Interviewer: The target is sporulation protein YunB from an uncultured Intestinimonas species: MGSLLGIAAAALLLSSVERQLRPVLETMAEAEAKNKIVEIMDRAIAEELSAGGTTYEDLIHIETDEAGEISALTSDMSALNRLRTEILRTIVADLDTLSGSELSIPVGNLTGIHILSGKGASLPIEVIAVGSVHGDYRHHFENAGINQTRHQISLELTVTAEILLPGETLHTQVTADIPVAETVIVGPVPDTYLQLGADA

The starting nanobody, numbered sequentially along its chain, is: QVQLQESGGGLVQAGGSLRLSCAASGTSGIVERDGWYRQAPGKQREWVAGINDDGSTEYADFVKGRFTISRDNAKNTVFLQMNSLKPEDTAVYYCNRLILSDGSYDLPWGKGTQVTVSS

Designer: Every structure and outcome here is computed, and none is confirmed by experiment.

Interviewer: Does the nanobody swap Tyr105Gln damage predicted binding?

Designer: It does, severely. In the starting design, our reference, this CDR3 tyrosine rests against target Leu88, Arg89 and Val92, hydrogen-bonds to Arg89 and pairs backbones with Val133. The mutant has no reliable placement, suggesting that polar glutamine suits this greasy patch poorly.

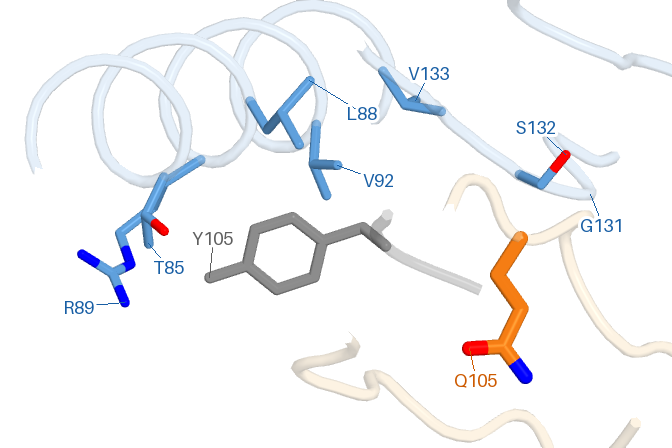
Tyr105Gln on the reference pose near target Leu88, Arg89 and Val92, with the old side chain gray, the new orange and target residues blue. Only one of the repeated predictions is pictured each time, with dashes for its possible hydrogen bonds; the description keeps to bonds found in a majority of the models.

Interviewer: Is complex formation favoured or disfavoured by Glu32Pro?

Designer: Neither; the prediction is about level, so the reference stays. CDR1 trades its salt bridge with target Arg89 for proline contacts with Thr85 and Arg89, and the pose shifts. Binder Asp102 loses target Arg84 and binder Tyr105 loses Arg89, but binder Arg33 gains a salt bridge with target Asp96, which may help compensate.

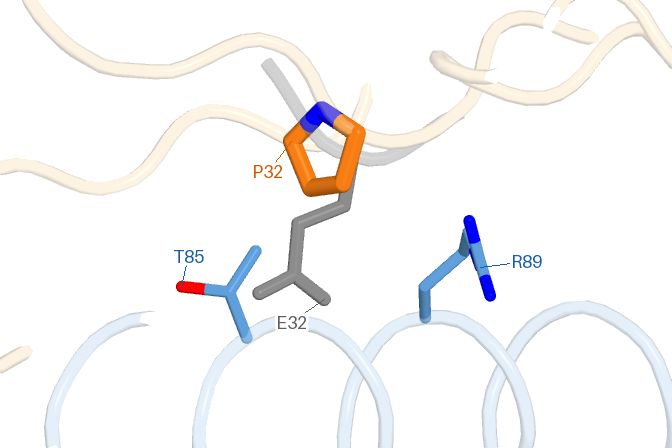
Glu32Pro near target Thr85 and Arg89, with the old binder laid onto the new pose.

Interviewer: Would Leu100Ala/Tyr105Asp bind better or worse than the reference?

Designer: Far worse, as modelled, with no trustworthy pose. Binder Leu100 only grazes target Thr85, so I suspect the aspartate, which would bring a charge to the hydrophobic patch, though the swaps aren't separated.

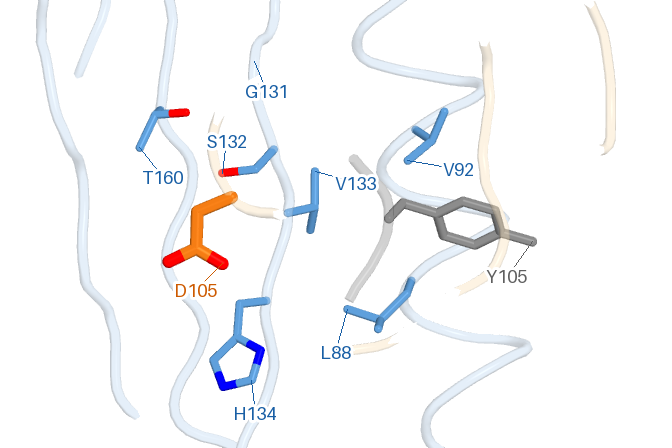
Tyr105Asp on the reference pose near target Leu88 and Val92.

Interviewer: Does Asp102Ser/Leu107Trp improve recognition?

Designer: No, predicted recognition worsens sharply, and the placement becomes uncertain. Serine cannot keep the salt bridge to target Arg84. Tryptophan may also be too large where leucine lies against target Val92 and Val130 and pairs backbones with Gly131.

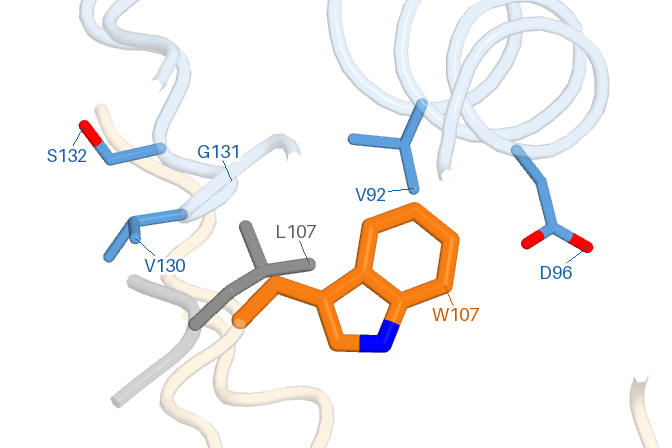
Leu107Trp near target Val92, Val130 and Gly131.

Interviewer: Assess whether Glu32Leu/Gly103Thr damages binding.

Designer: It does; predicted binding suffers badly, with no dependable pose. Leucine gives up the salt bridge to target Arg89, although the proline mutant tolerated that loss. Binder Gly103 hydrogen-bonds through its backbone to target His134 and Gly135, and branched threonine may strain that arrangement.

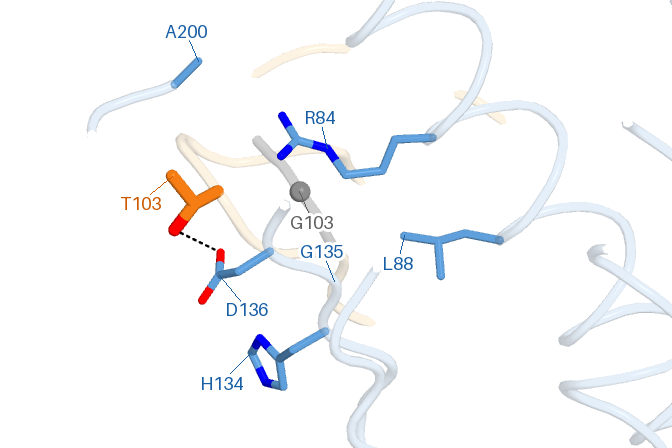
Gly103Thr near target Arg84, His134 and Gly135.

Interviewer: Is the complex favoured by Glu32Ile/Asn52Asp/Gly103Tyr?

Designer: It is strongly disfavoured in the prediction, which settles on no clear pose. Binder Asn52, in CDR2, has no consistent target contact to lose. The other swaps again remove the charge facing target Arg89 and replace the flexible glycine, and either could matter.

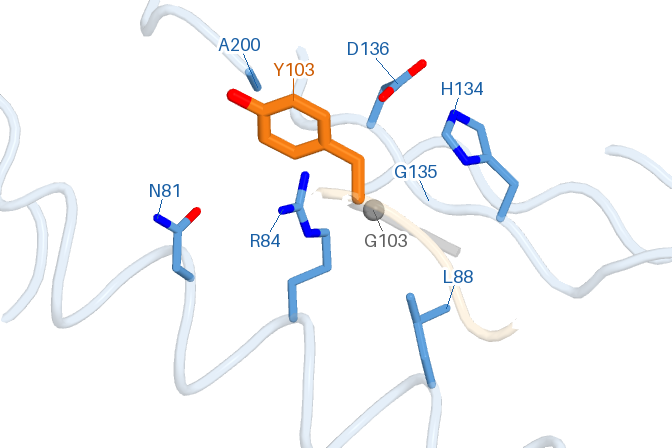
Gly103Tyr near target Arg84, His134 and Gly135.

Interviewer: Would Gly103Leu/Ser104Phe/Tyr105Glu bind better or worse?

Designer: Much worse, by prediction, and it cannot be placed reliably. These swaps rewrite the CDR3 stretch lying along the target strand. Phenylalanine lacks the hydroxyl with which serine can bond to target His134, and glutamate brings charge toward Leu88 and Val92. I can't apportion the blame.

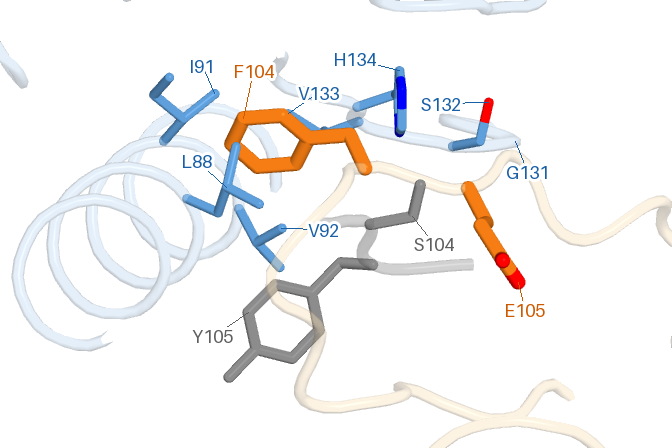
Ser104Phe and Tyr105Glu on the reference pose near target Leu88, Val92 and His134.

Interviewer: Does Leu98His confer better recognition?

Designer: Yes, predicted recognition improves, and this mutant becomes the reference. The CDR3 leucine sits against target Val92, whereas histidine just brushes Val92 and Asp96, and binder Ser104 loses its packing with target His134. A polar ring may suit the nearby aspartate, but these light contacts don't really explain the gain.

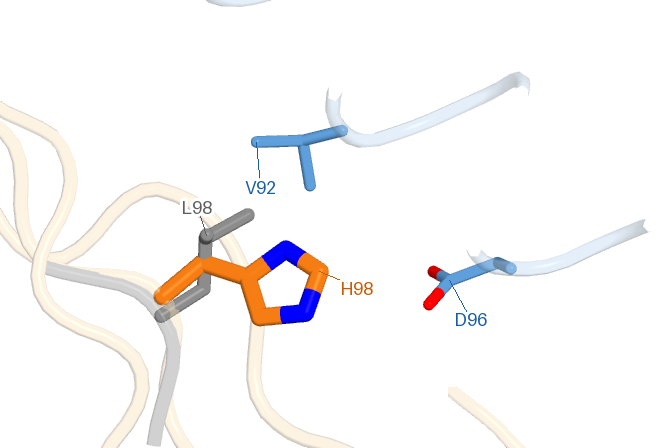
Leu98His near target Val92 and Asp96.

Interviewer: Does Glu32Asp/Leu100Phe/Asp106Asn damage binding?

Designer: It does; predicted binding suffers. The shorter acid keeps the salt bridge to target Arg89, position 100 moves from target Thr85 to Leu88, and position 106 still skims Gly131 and Ser132. Binder Arg45 gains a hydrogen bond to the target backbone at Ile128, while Trp109 loses its own at Val130. No single cause stands out.

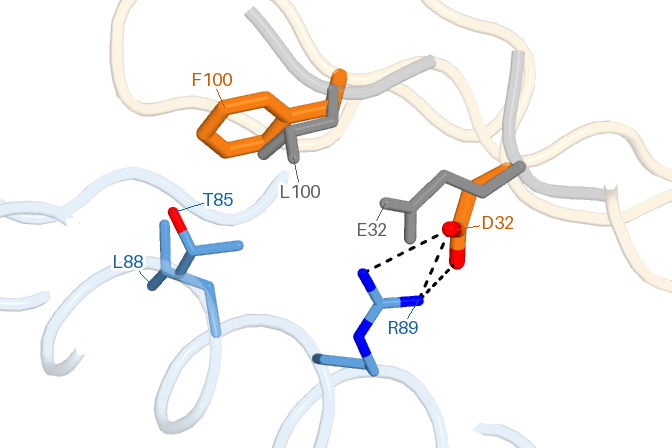
Leu100Phe and Glu32Asp near target Thr85, Leu88 and Arg89.

Interviewer: Is complex formation favoured or disfavoured by Glu32Asp/Gly103Phe/Leu107Phe?

Designer: Heavily disfavoured, as computed. The salt bridge and the backbone bonds at 103 and 107 survive. Phe103 adds packing with target Arg84 and His134, and Phe107 extends to Ala129 and Val133. Yet binder Trp109 again loses its bond to target Val130. The rings may crowd the strand pairing; more contact need not mean a better fit.

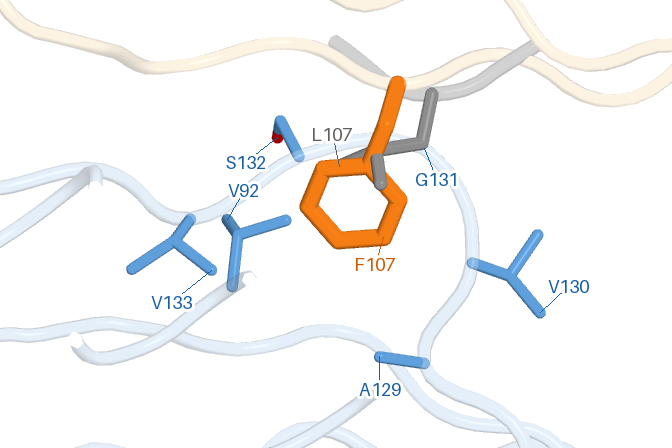
Leu107Phe near target Val92 and the strand from Ala129 to Val133.

Interviewer: How would His98Phe/Asp102Pro/Tyr105Asn bind compared with the reference?

Designer: Far worse in the prediction, with no credible pose. Binder His98 and Asp102 touch the target only lightly here, though proline could distort the loop. Asparagine at 105 again offers a polar group to target Leu88 and Val92, a plausible but unisolated cause.

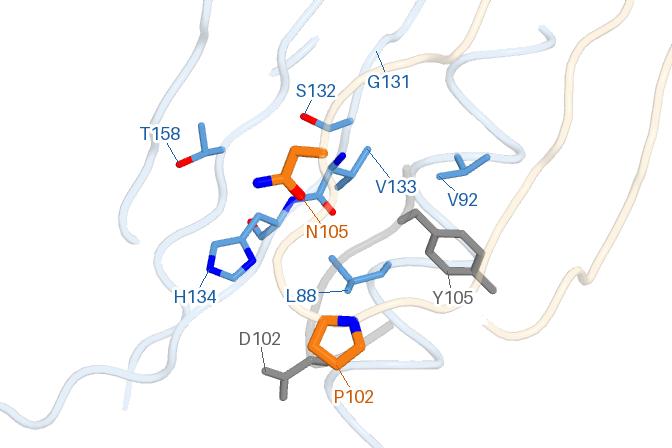
Tyr105Asn and Asp102Pro on the reference pose near target Leu88, Val92 and His134.

Interviewer: Does Gly103Pro improve recognition?

Designer: No, modelled recognition falls steeply, and the binder finds no definite position. This time the glycine swap stands alone. Proline restricts the backbone and lacks an amide hydrogen, so it probably disrupts the bonding to target His134 and Gly135.

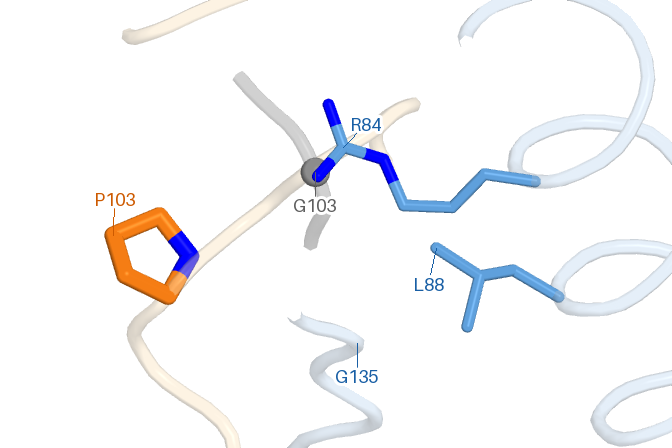
Gly103Pro on the reference pose near target Arg84, Leu88 and Gly135.

Interviewer: Assess whether Tyr105Ile/Asp106Glu damages binding.

Designer: It doesn't; predicted binding improves, giving a new reference. Isoleucine keeps the contacts with target Leu88, Arg89 and Val92 and the backbone pairing with Val133, so an aromatic ring seems dispensable. Glutamate, like aspartate, only skims target Gly131 and Ser132. Binder Arg45 gains a bond to the backbone of target Ile128, and Ser104 regains packing with target His134. Neither swap can take sole credit.

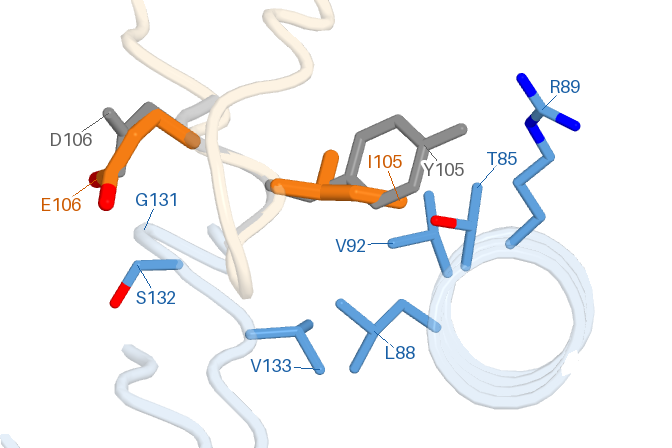
Tyr105Ile and Asp106Glu near target Leu88, Arg89, Val92 and Ser132.

Interviewer: Is the complex favoured or disfavoured by Ile99Val/Ile105Tyr?

Designer: Strongly disfavoured, the prediction says. Position 99 has no lasting target contact either way, and tyrosine touches the same residues as isoleucine. The losses lie elsewhere: binder Tyr37 and Arg45 give up hydrogen bonds to target Asp96 and Ile128, and Ser104 loses its packing with His134. That hints at subtly altered seating.

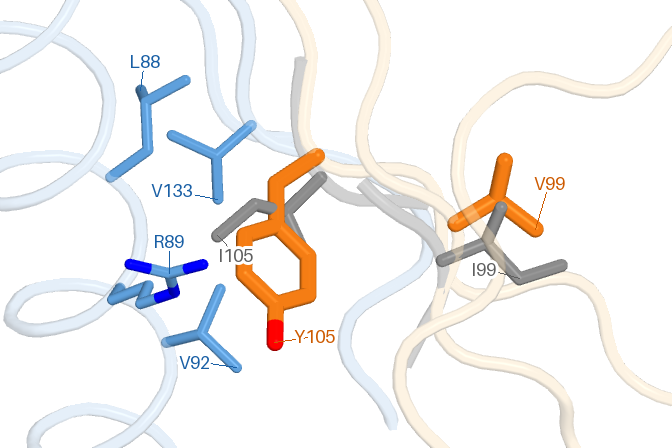
Ile105Tyr and Ile99Val, with target Leu88, Arg89, Val92 and Val133.

Interviewer: Would Ile99Val/Ile105Tyr/Leu107Val bind better or worse than the reference?

Designer: Better, as modelled, and all these swaps carry forward. Only Leu107Val distinguishes this from the previous mutant, so it makes the difference in this background. Valine keeps target Val130 and the backbone bond to Gly131 but releases Val92 and Ser132. Binder His98 now hydrogen-bonds to target Asp96, although Tyr37, Gln44 and Arg45 lose contacts. Perhaps the smaller, strand-friendly valine lets the loop settle with tyrosine present.

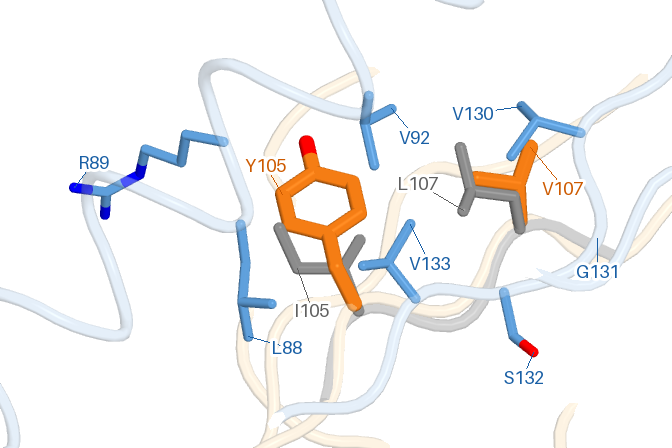
Ile105Tyr and Leu107Val near target Leu88, Val92, Val130 and Gly131.

Interviewer: Does Leu100Gly/Gly103Ser confer improved recognition?

Designer: No, predicted recognition is much poorer. Position 100 loses its contact with target Thr85. Serine keeps the backbone bonds at 103 and touches target Arg84, but binder Ser104 loses its hydrogen bond to target His134. Lost packing or altered loop flexibility could be responsible.

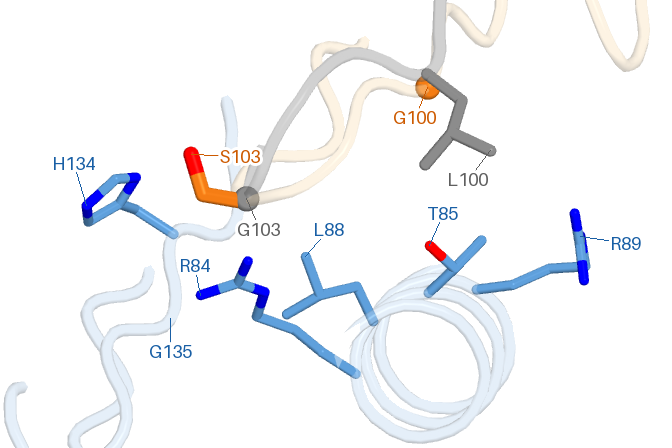
Gly103Ser and Leu100Gly near target Arg84, Thr85 and His134.

Interviewer: Does Tyr105His damage binding?

Designer: It does; predicted binding drops a long way. Histidine keeps target Leu88, Arg89 and Val92 and the pairing with Val133, so the contacts don't explain it. I infer that a smaller, more polar ring covers this patch less well.

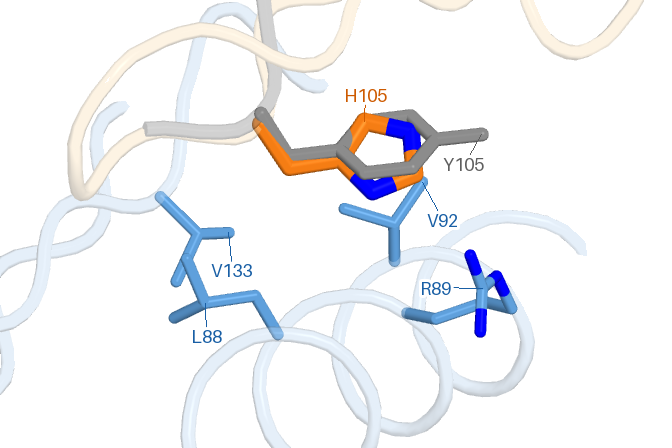
Tyr105His near target Leu88, Arg89, Val92 and Val133.

Interviewer: Which design is best overall?

Designer: The one carrying Leu98His/Ile99Val/Asp106Glu/Leu107Val. It has a confidently modelled interface and is predicted to bind far better than the start: QVQLQESGGGLVQAGGSLRLSCAASGTSGIVERDGWYRQAPGKQREWVAGINDDGSTEYADFVKGRFTISRDNAKNTVFLQMNSLKPEDTAVYYCNRHVLSDGSYEVPWGKGTQVTVSS

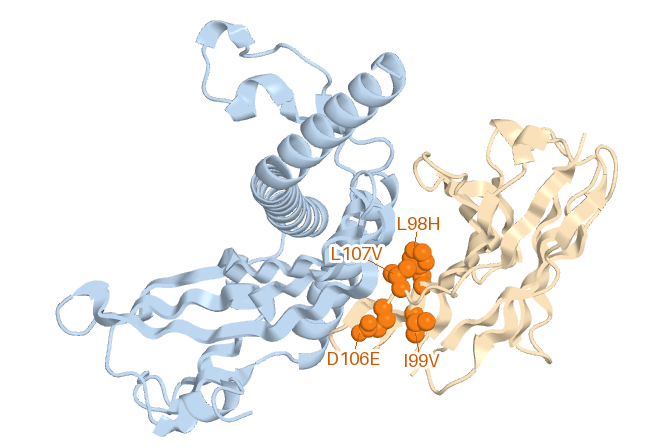
The final complex, with the target pale blue, the binder pale orange and side chains differing from the start as orange spheres.

Interviewer: What does this target want from a binder?

Designer: The predictions favour a CDR3 that pairs its backbone with the target strand, through binder positions 103, 105 and 107, while covering the neighbouring helix. Position 105 wants a substantial hydrophobic side chain against target Leu88, Arg89 and Val92: isoleucine in the company of Leu107, or tyrosine with Val107. Position 107 suits a modest aliphatic residue against target Val130, and 103 is best left as glycine.

Around that core, the favoured design has His98 bonding to target Asp96, Ser104 to His134, and Leu100 resting on Thr85. Binder Glu32 forms a salt bridge with target Arg89, though it seems replaceable. Framework Gln44 meets target Glu126, and Trp109 meets Ala129 and Val130.

The predictions argue against small polar or charged residues at 105, proline at 103, and, less certainly because they came with other swaps, other side chains at 103 and aromatic rings at 107.